Q: The target is a polymerase beta nucleotidyltransferase domain-containing protein from unclassified Ignavibacteria.

Target sequence: MNEIGKLKLKITKVLESREDLVFAYLFGSRVKDCIRFGSDLDLALYFKTDPDILEIGGLVTQLELTVDIKIDIIKLNELPIQNPVLAYNILSEGILLFCKDITLANNYKKETLVGYFDFQPMHEKFNKRFLERLTTNNFAR

Starting nanobody, numbered sequentially: QVQLQESGGGLVQPGGSLRLSCAASGTTYIDYNMGWYRQAPGKERELVASIRNGFFLKYAESVEGRFTISRDNVKNTLYLQMNSLKPEDTAMYYCRDEFTESWGQGTQVTVSS

Computed backbone of the complex, before any changes:
Amino acid sequence: MNEIGKLKLKITKVLESREDLVFAYLFGSRVKDCIRFGSDLDLALYFKTDPDILEIGGLVTQLELTVDIKIDIIKLNELPIQNPVLAYNILSEGILLFCKDITLANNYKKETLVGYFDFQPMHEKFNKRFLERLTTNNFAR
Amino acid sequence: QVQLQESGGGLVQPGGSLRLSCAASGTTYIDYNMGWYRQAPGKERELVASIRNGFFLKYAESVEGRFTISRDNVKNTLYLQMNSLKPEDTAMYYCRDEFTESWGQGTQVTVSS
């Protein structure tokens, strides 16, 4: 496992150890660019209960001390409503780090897709087909 | 840590089909983020198909409609079904675990008369 994979594993271990987190994504800038150019490493977190800003700030500090990279955190919980394009991009292009509750994560994916289609003008035929696949658990196979 | 083993490559005529398999072992969440890449002689390695977060699929334009990526999470195996093969699909095919950025050894696909 290369240096970048080891770094992802360190981040995953810190996040997964927390009881208040259900699942997490890494998205945005490539990890090597964060090391070389000082770009932020972007994390998207789904919480069991809504955290306050001090709790998020404390987590950022803990991660930055662990990996020595600037960390940016986005809360996923209401993101499909607040910014449906960003939520979709995180799920479709990001790296899932861990997931403690598959049912909740699948429901979140459905919410994200619904929010994205309501925001974006898309062909009705594609929308129906994709939602049918989710309801039959075709993605779980 | 993560070990990837490709199989299913070989020699096939144009218009033919092959199914590649990538068996994964190790301690990672391999059902999340996997991809197939290929490298033709004298060219750079390029993405062929990926599966993200269990179901977001991405294909290179050159293979869309002809190739299908899939995964069996029980067997920890990634598949690439390649139909309507063309000589330009000739390459060494690699699977990759996007989380650890680990590569398999590769399997050769040759499309020739």

All structures and binding effects here are computed, and none has been checked by experiment.

The first step is N33D, R52Q and F55Y. In CDR1, N33 touches target I95 and hydrogen-bonds to the L96 backbone. In CDR2, R52 grazes target S92 through I95, and F55 lies against K109, L134 and F139. Would the binder bind better or worse?

A: Worse, the predictions say, so the starting design remains the current lead. No reliable pose emerges. Aspartate lacks asparagine's hydrogen-bond donor, which may matter, but the three mutations can't be separated.

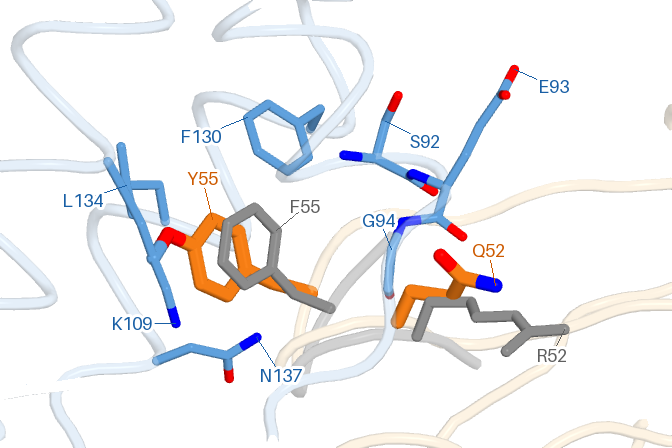
F55Y and R52Q near target S92, E93, K109 and L134, with old side chains gray, new ones orange and target residues blue. In every panel, a dashed line is a polar contact in that particular model; a bond that most other predictions lack is treated as absent in the text.

Q: F56 rests on target L91 and S92, and T100 in CDR3 touches target M1. After F56M and T100R, how well does this binder bind?

A: Far less well than before, by prediction. The complex can't be modelled convincingly. Losing a ring, or adding positive charge near a lysine-rich target helix, could be responsible.

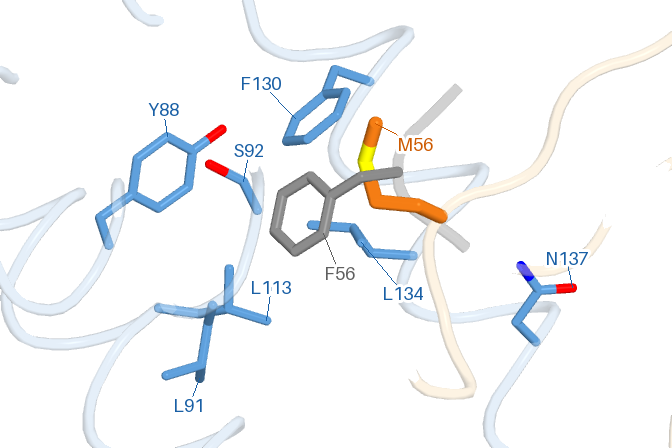
F56M beside target Y88, L91, S92 and L113.

Q: N53 touches target Y25 and hydrogen-bonds to L91, L96 and K109. Does binding survive N53G, F56W and T100M intact?

A: Yes, and it is predicted to improve, making this the current lead. G53 keeps only the backbone bond to target K109. W56 adds target Y88 and L113 to the old contacts, while M100 adds G5 and a backbone bond to N2. The larger hydrophobic side chains plausibly cover more surface, though the credit is shared.

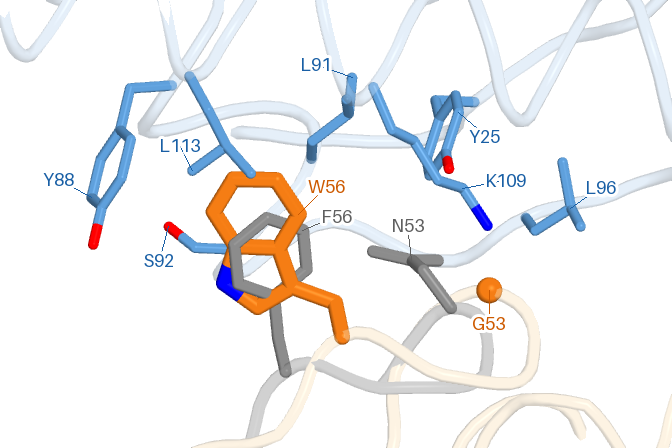
F56W and N53G among target Y25, Y88, L91, S92 and L113.

Q: F99 sits against target K8, L9, I95 and L97, its backbone bonded to K8. E101 touches target I4 and forms a salt bridge with K8. Say whether G53L, F99M and E101Y raise binding.

A: They don't; predicted binding falls sharply, with no dependable pose. Tyrosine can't make the salt bridge, and leucine may crowd the glycine's spot.

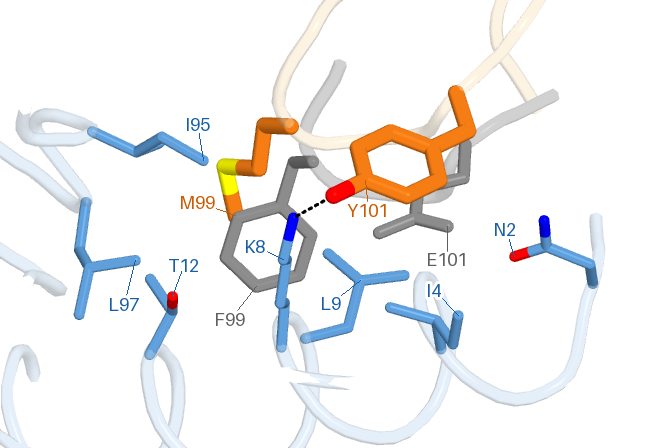
F99M and E101Y near target I4, K8, I95 and L97.

Q: Would it bind better or worse after F99N and E101G, at those same contacts around target K8?

A: Much worse, apparently, and the model finds no trustworthy arrangement. Removing a hydrophobic anchor and the charge pair together probably leaves CDR3 little to hold with.

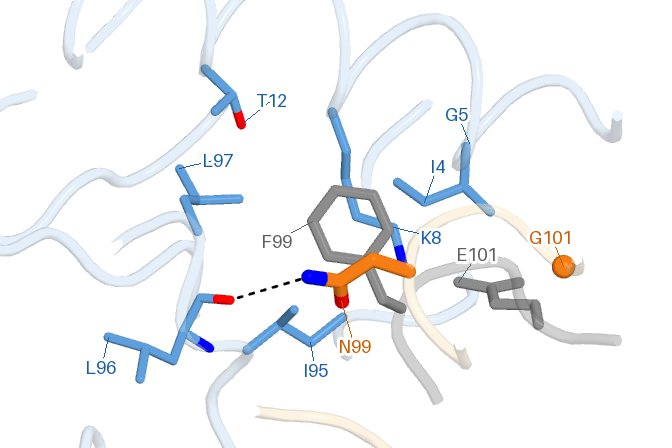
F99N and E101G near target I4, K8, I95 and L97.

Q: Y32 leans on target L96, and E98 has a backbone hydrogen bond with target K8. How does the binder fare after Y32L and E98Q?

A: It is predicted to bind less well. L32 still meets target L96, but Q98 only brushes K8 and I95. The pose shifts: M100 gains target L9, while Y29 loses F98 and E101 loses I4. Dropping a negative charge near that lysine may contribute.

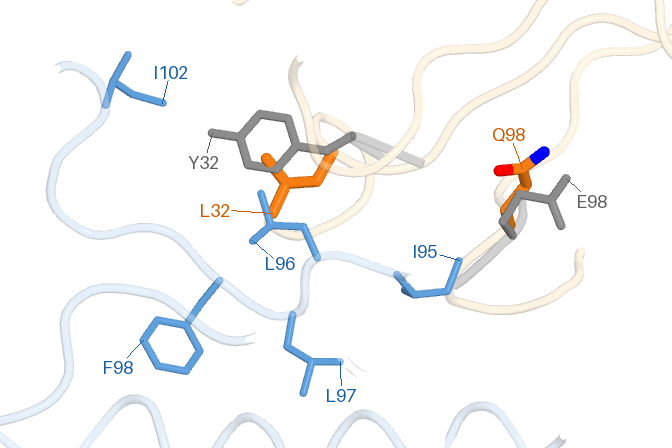
Y32L and E98Q by target I95, L96, L97 and F98.

Q: Y29 contacts target F98 and hydrogen-bonds to E16, while S102 skims target N2. Does binding survive Y29W and S102D?

A: Yes, about intact in the prediction, and the current lead stays. W29 makes no lasting contact, D102 still skims target N2, and M100 picks up L9. Tyrosine's contacts may be dispensable here, or offset by that gain.

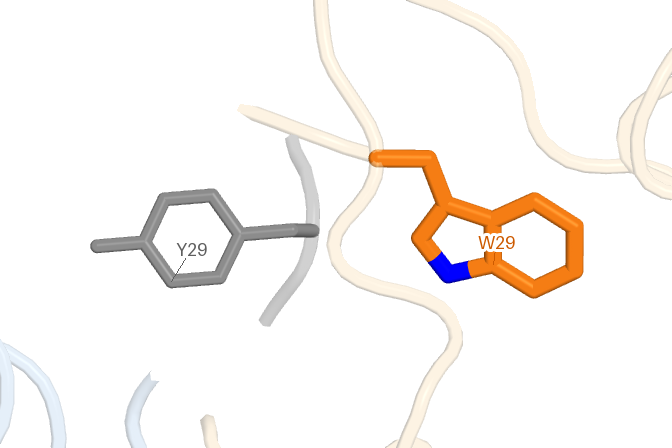
Y29W, with the old binder laid onto the new pose and no target residue close enough to draw.

Q: Say whether G53N, M100D and E101G raise binding. The old residues hold target K109, the M1 end of the chain and K8, respectively.

A: They don't; expected binding drops steeply, without a credible pose. The starting design accommodates N53, so suspicion falls more on the lost methionine and salt bridge.

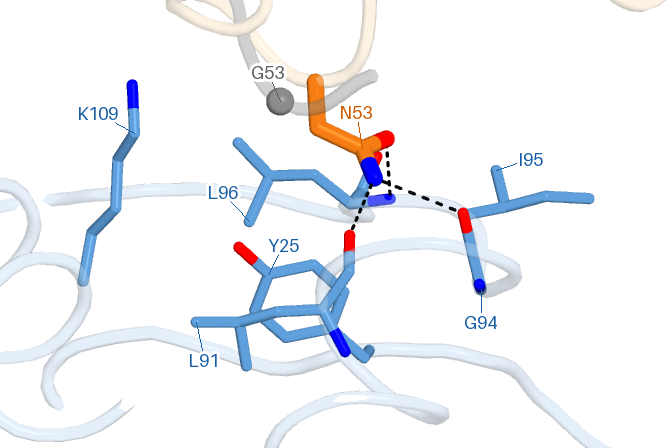
G53N among target Y25, L91, L96 and K109.

Q: Y32 lies on target L96, and W56 covers target Y88, L91, S92 and L113. Better or worse after Y32E and W56E?

A: Worse, by prediction. E32 makes no stable contact, and Y29 loses target F98. E56 hydrogen-bonds to target Y88 and keeps S92 but gives up both leucines. Carboxylates probably suit these greasy surfaces poorly.

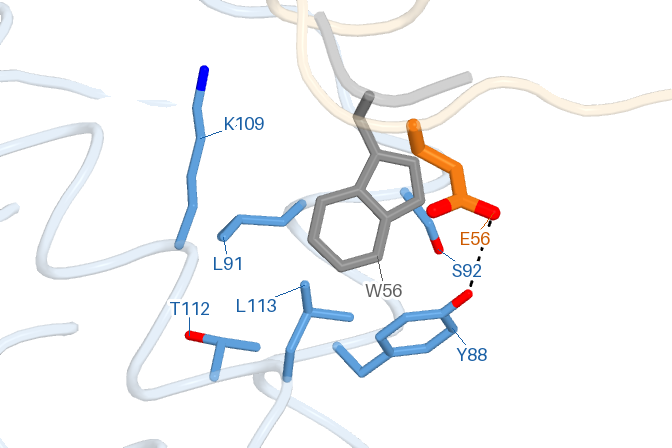
W56E beside target Y88, L91, S92 and L113.

Q: M100 touches target M1, N2 and G5, and E101 pairs with target K8. How well does it bind after M100T and E101W?

A: Far less well, as modelled. No convincing complex forms. Threonine has less reach, and tryptophan's bulk is presumably no substitute for charge.

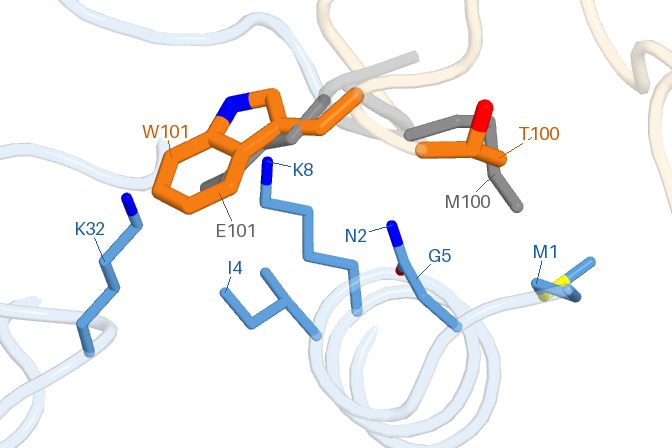
E101W and M100T near target M1, I4, G5 and K8.

Q: Y32 touches target L96, I51 has no regular target contact, and F99 meets target K8, L9, I95 and L97. Does binding survive Y32L, I51N and F99M?

A: Yes, and the modelled binding improves, so this becomes the current lead. L32 grazes target L96 through F98, N51 stays out of contact, and M99 keeps K8 and I95. Y29 trades target F98 for L9, M100 also reaches L9, and R52 bonds to the G94 backbone. The loops may settle better around smaller side chains. Y32L and F99M each appear in an earlier predicted loss, so their partners seem to matter.

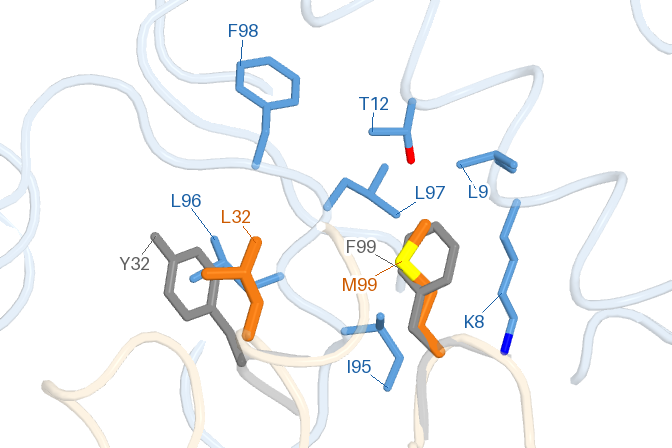
F99M and Y32L near target K8, I95, L96 and L97.

Q: L32 lightly touches target L96 through F98, and N33 lies against I95 and L96, bonding to the latter's backbone. Say whether L32V and N33D raise binding.

A: They don't; predicted binding is far weaker, with no reliable pose. N33D again accompanies a loss, suggesting that this target strand favors the neutral amide.

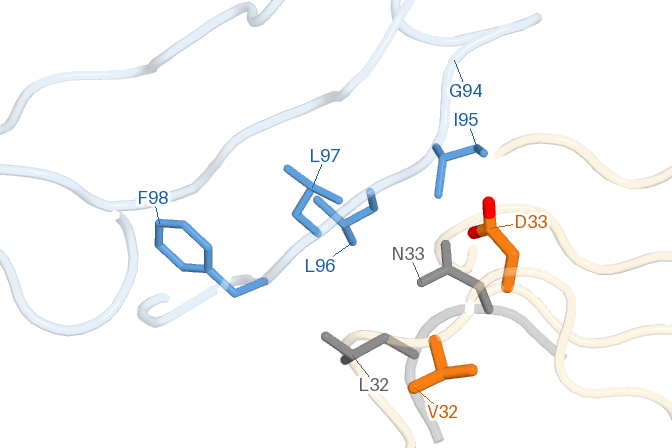
N33D and L32V along target G94 through F98.

Q: L32F and E101G replace the light contact near target L96 and the bridge to K8. Would the binder bind better or worse afterward?

A: Much worse, the predictions suggest. Neither new residue holds a contact, the pose moves, and M99 loses target I95. Since position 32 has already accommodated a ring, the missing salt bridge is the likelier cause.

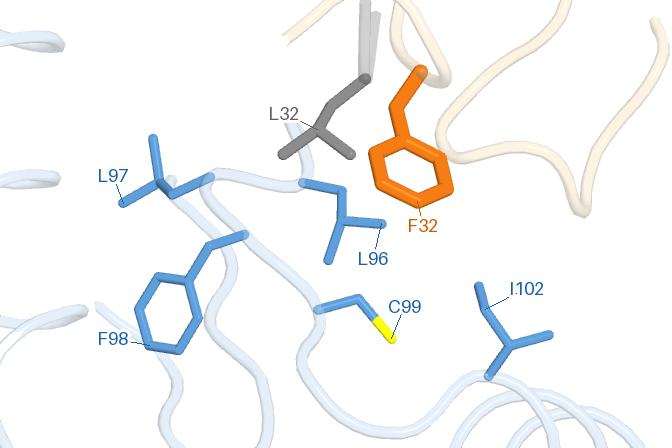
L32F near target L96, L97, F98 and I102.

Q: W56 spans target Y88, L91, S92, K109 and L113, M99 meets target K8 and I95, and E101 pairs with K8. What is binding like after W56P, M99E and E101M?

A: It is expected to be far weaker, and the binder can't be placed with confidence. Proline removes the broad ring, and moving the acid to position 99 likely puts charge against hydrophobic target I95.

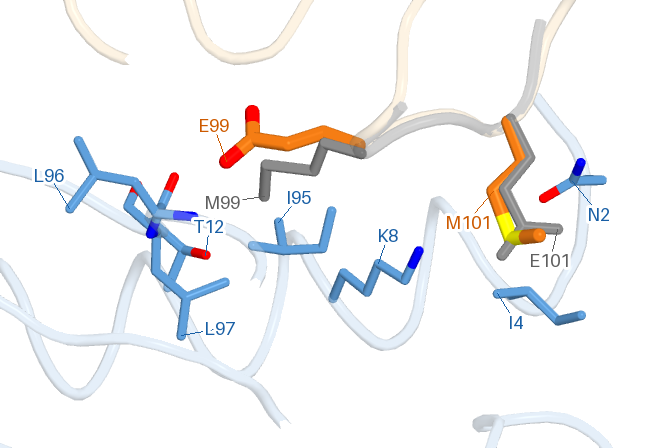
M99E and E101M near target K8, I95 and L97, with the variant laid onto the earlier pose.

Q: Does binding survive L32E and E101S, again at the contacts with target L96 and K8?

A: No, it is predicted to weaken greatly. E32 touches target L96, S101 hydrogen-bonds to N2 and K8, and binder R96 gains a salt bridge with target D33. But Y29 loses target L9, and M99 and M100 lose their backbone bonds. A neutral bond to target K8 may not replace the charge pair.

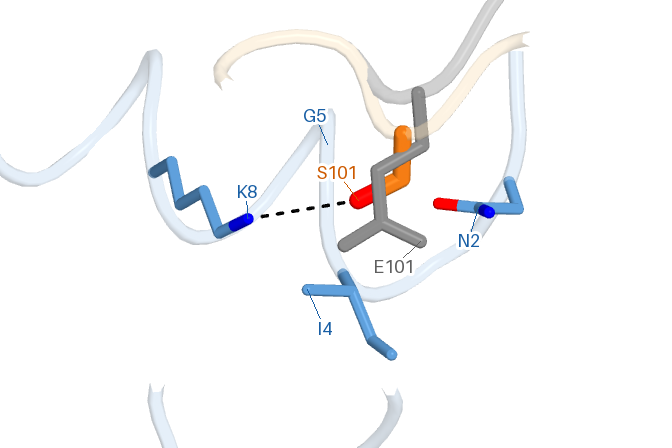
E101S beside target N2, I4, G5 and K8.

Q: W56 covers the patch around target L91, and M100 reaches target M1, N2, G5 and L9. Say whether reverting with W56F and M100T raises binding.

A: It doesn't; it lowers predicted binding. F56 loses target K109, and T100 keeps only M1. As the pose shifts, E101 gains a bond to target N2, but M99 loses its bond to K8. At least one of the larger side chains seems to help.

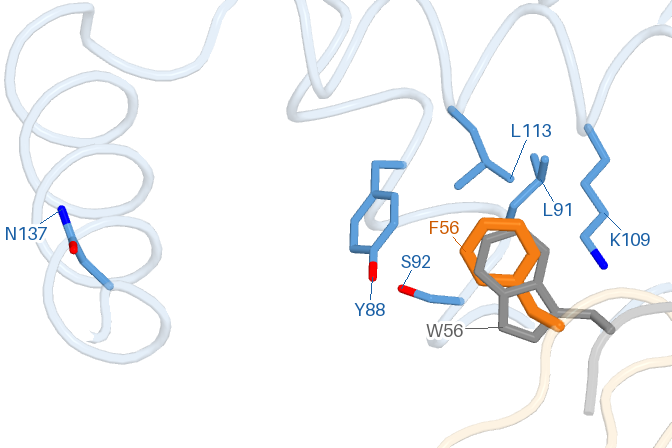
W56F among target Y88, L91, S92, K109 and L113.

Q: I30 has no consistent target contact, and K58 forms a salt bridge with target E93. Better or worse after I30V and K58E?

A: Better, the models indicate, and this becomes the current lead. V30 remains out of contact, E58 just brushes target S92, and R52 gains a bond to the S92 backbone. The contacts don't readily explain a gain that comes with a lost salt bridge.

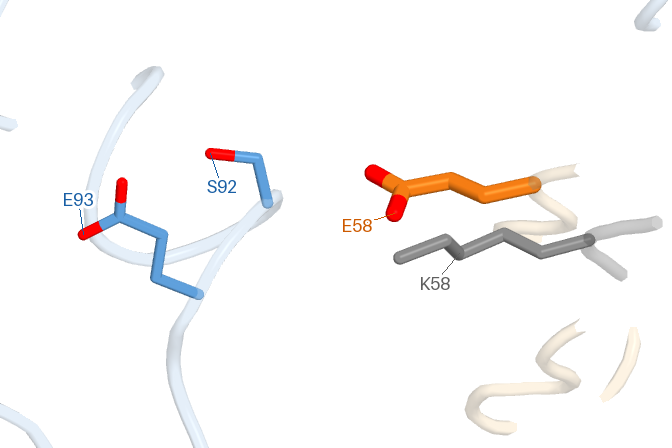
K58E near target S92 and E93.

Q: Y29 touches target L9 and bonds to the L97 backbone, L32 rests on target L96 and F98, and G54 grazes target N138. How well does it bind after Y29R, L32S and G54Y?

A: Far less well, according to the prediction. R29 and S32 make no persistent contact. Y54 reaches target L96 and C99, while F55 loses L96. The polar residues likely release CDR1, and the new tyrosine may displace its neighbor.

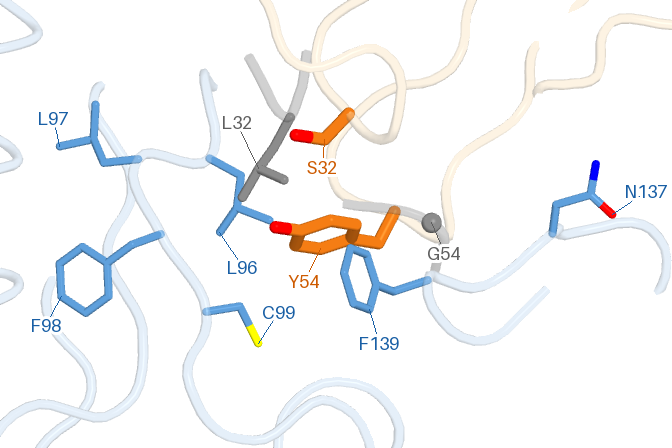
G54Y and L32S near target L96, L97, F98 and C99.

Q: Which design comes out best?

A: The one carrying I30V, Y32L, I51N, N53G, F56W, K58E, F99M and T100M. It is predicted to bind far better than the start, with a confidently modelled interface.

Its sequence: QVQLQESGGGLVQPGGSLRLSCAASGTTYVDLNMGWYRQAPGKERELVASNRGGFWLEYAESVEGRFTISRDNVKNTLYLQMNSLKPEDTAMYYCRDEMMESWGQGTQVTVSS

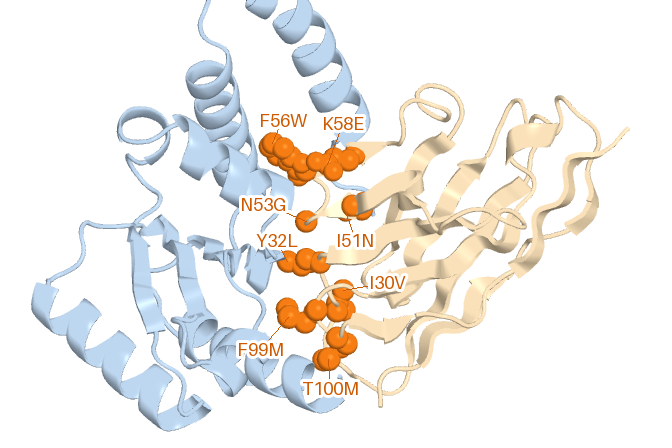
The whole final complex, target pale blue and binder pale orange, with side chains that differ from the start as orange spheres.

Q: What does this target want from a binder?

A: The predictions favor hydrophobic coverage secured by a few polar contacts. Along the target's I95 to F98 strand, that means an aromatic at binder position 29, leucine or tyrosine at 32, and N33 bonding to the backbone. In CDR2, they favor F55 against target L96, I102, A105 and K109, and a broad ring, W56, over Y88, L91 and L113. In CDR3, they favor methionines at 99 and 100 against the target's first helix, with E101 paired to target K8.

Avoid replacing E101, since every variant that does is predicted to bind far worse. Acids at 33, 56, 99 and 100, and polar residues at 32, also accompany predicted losses. Every step combines mutations, so each single-position preference remains an inference.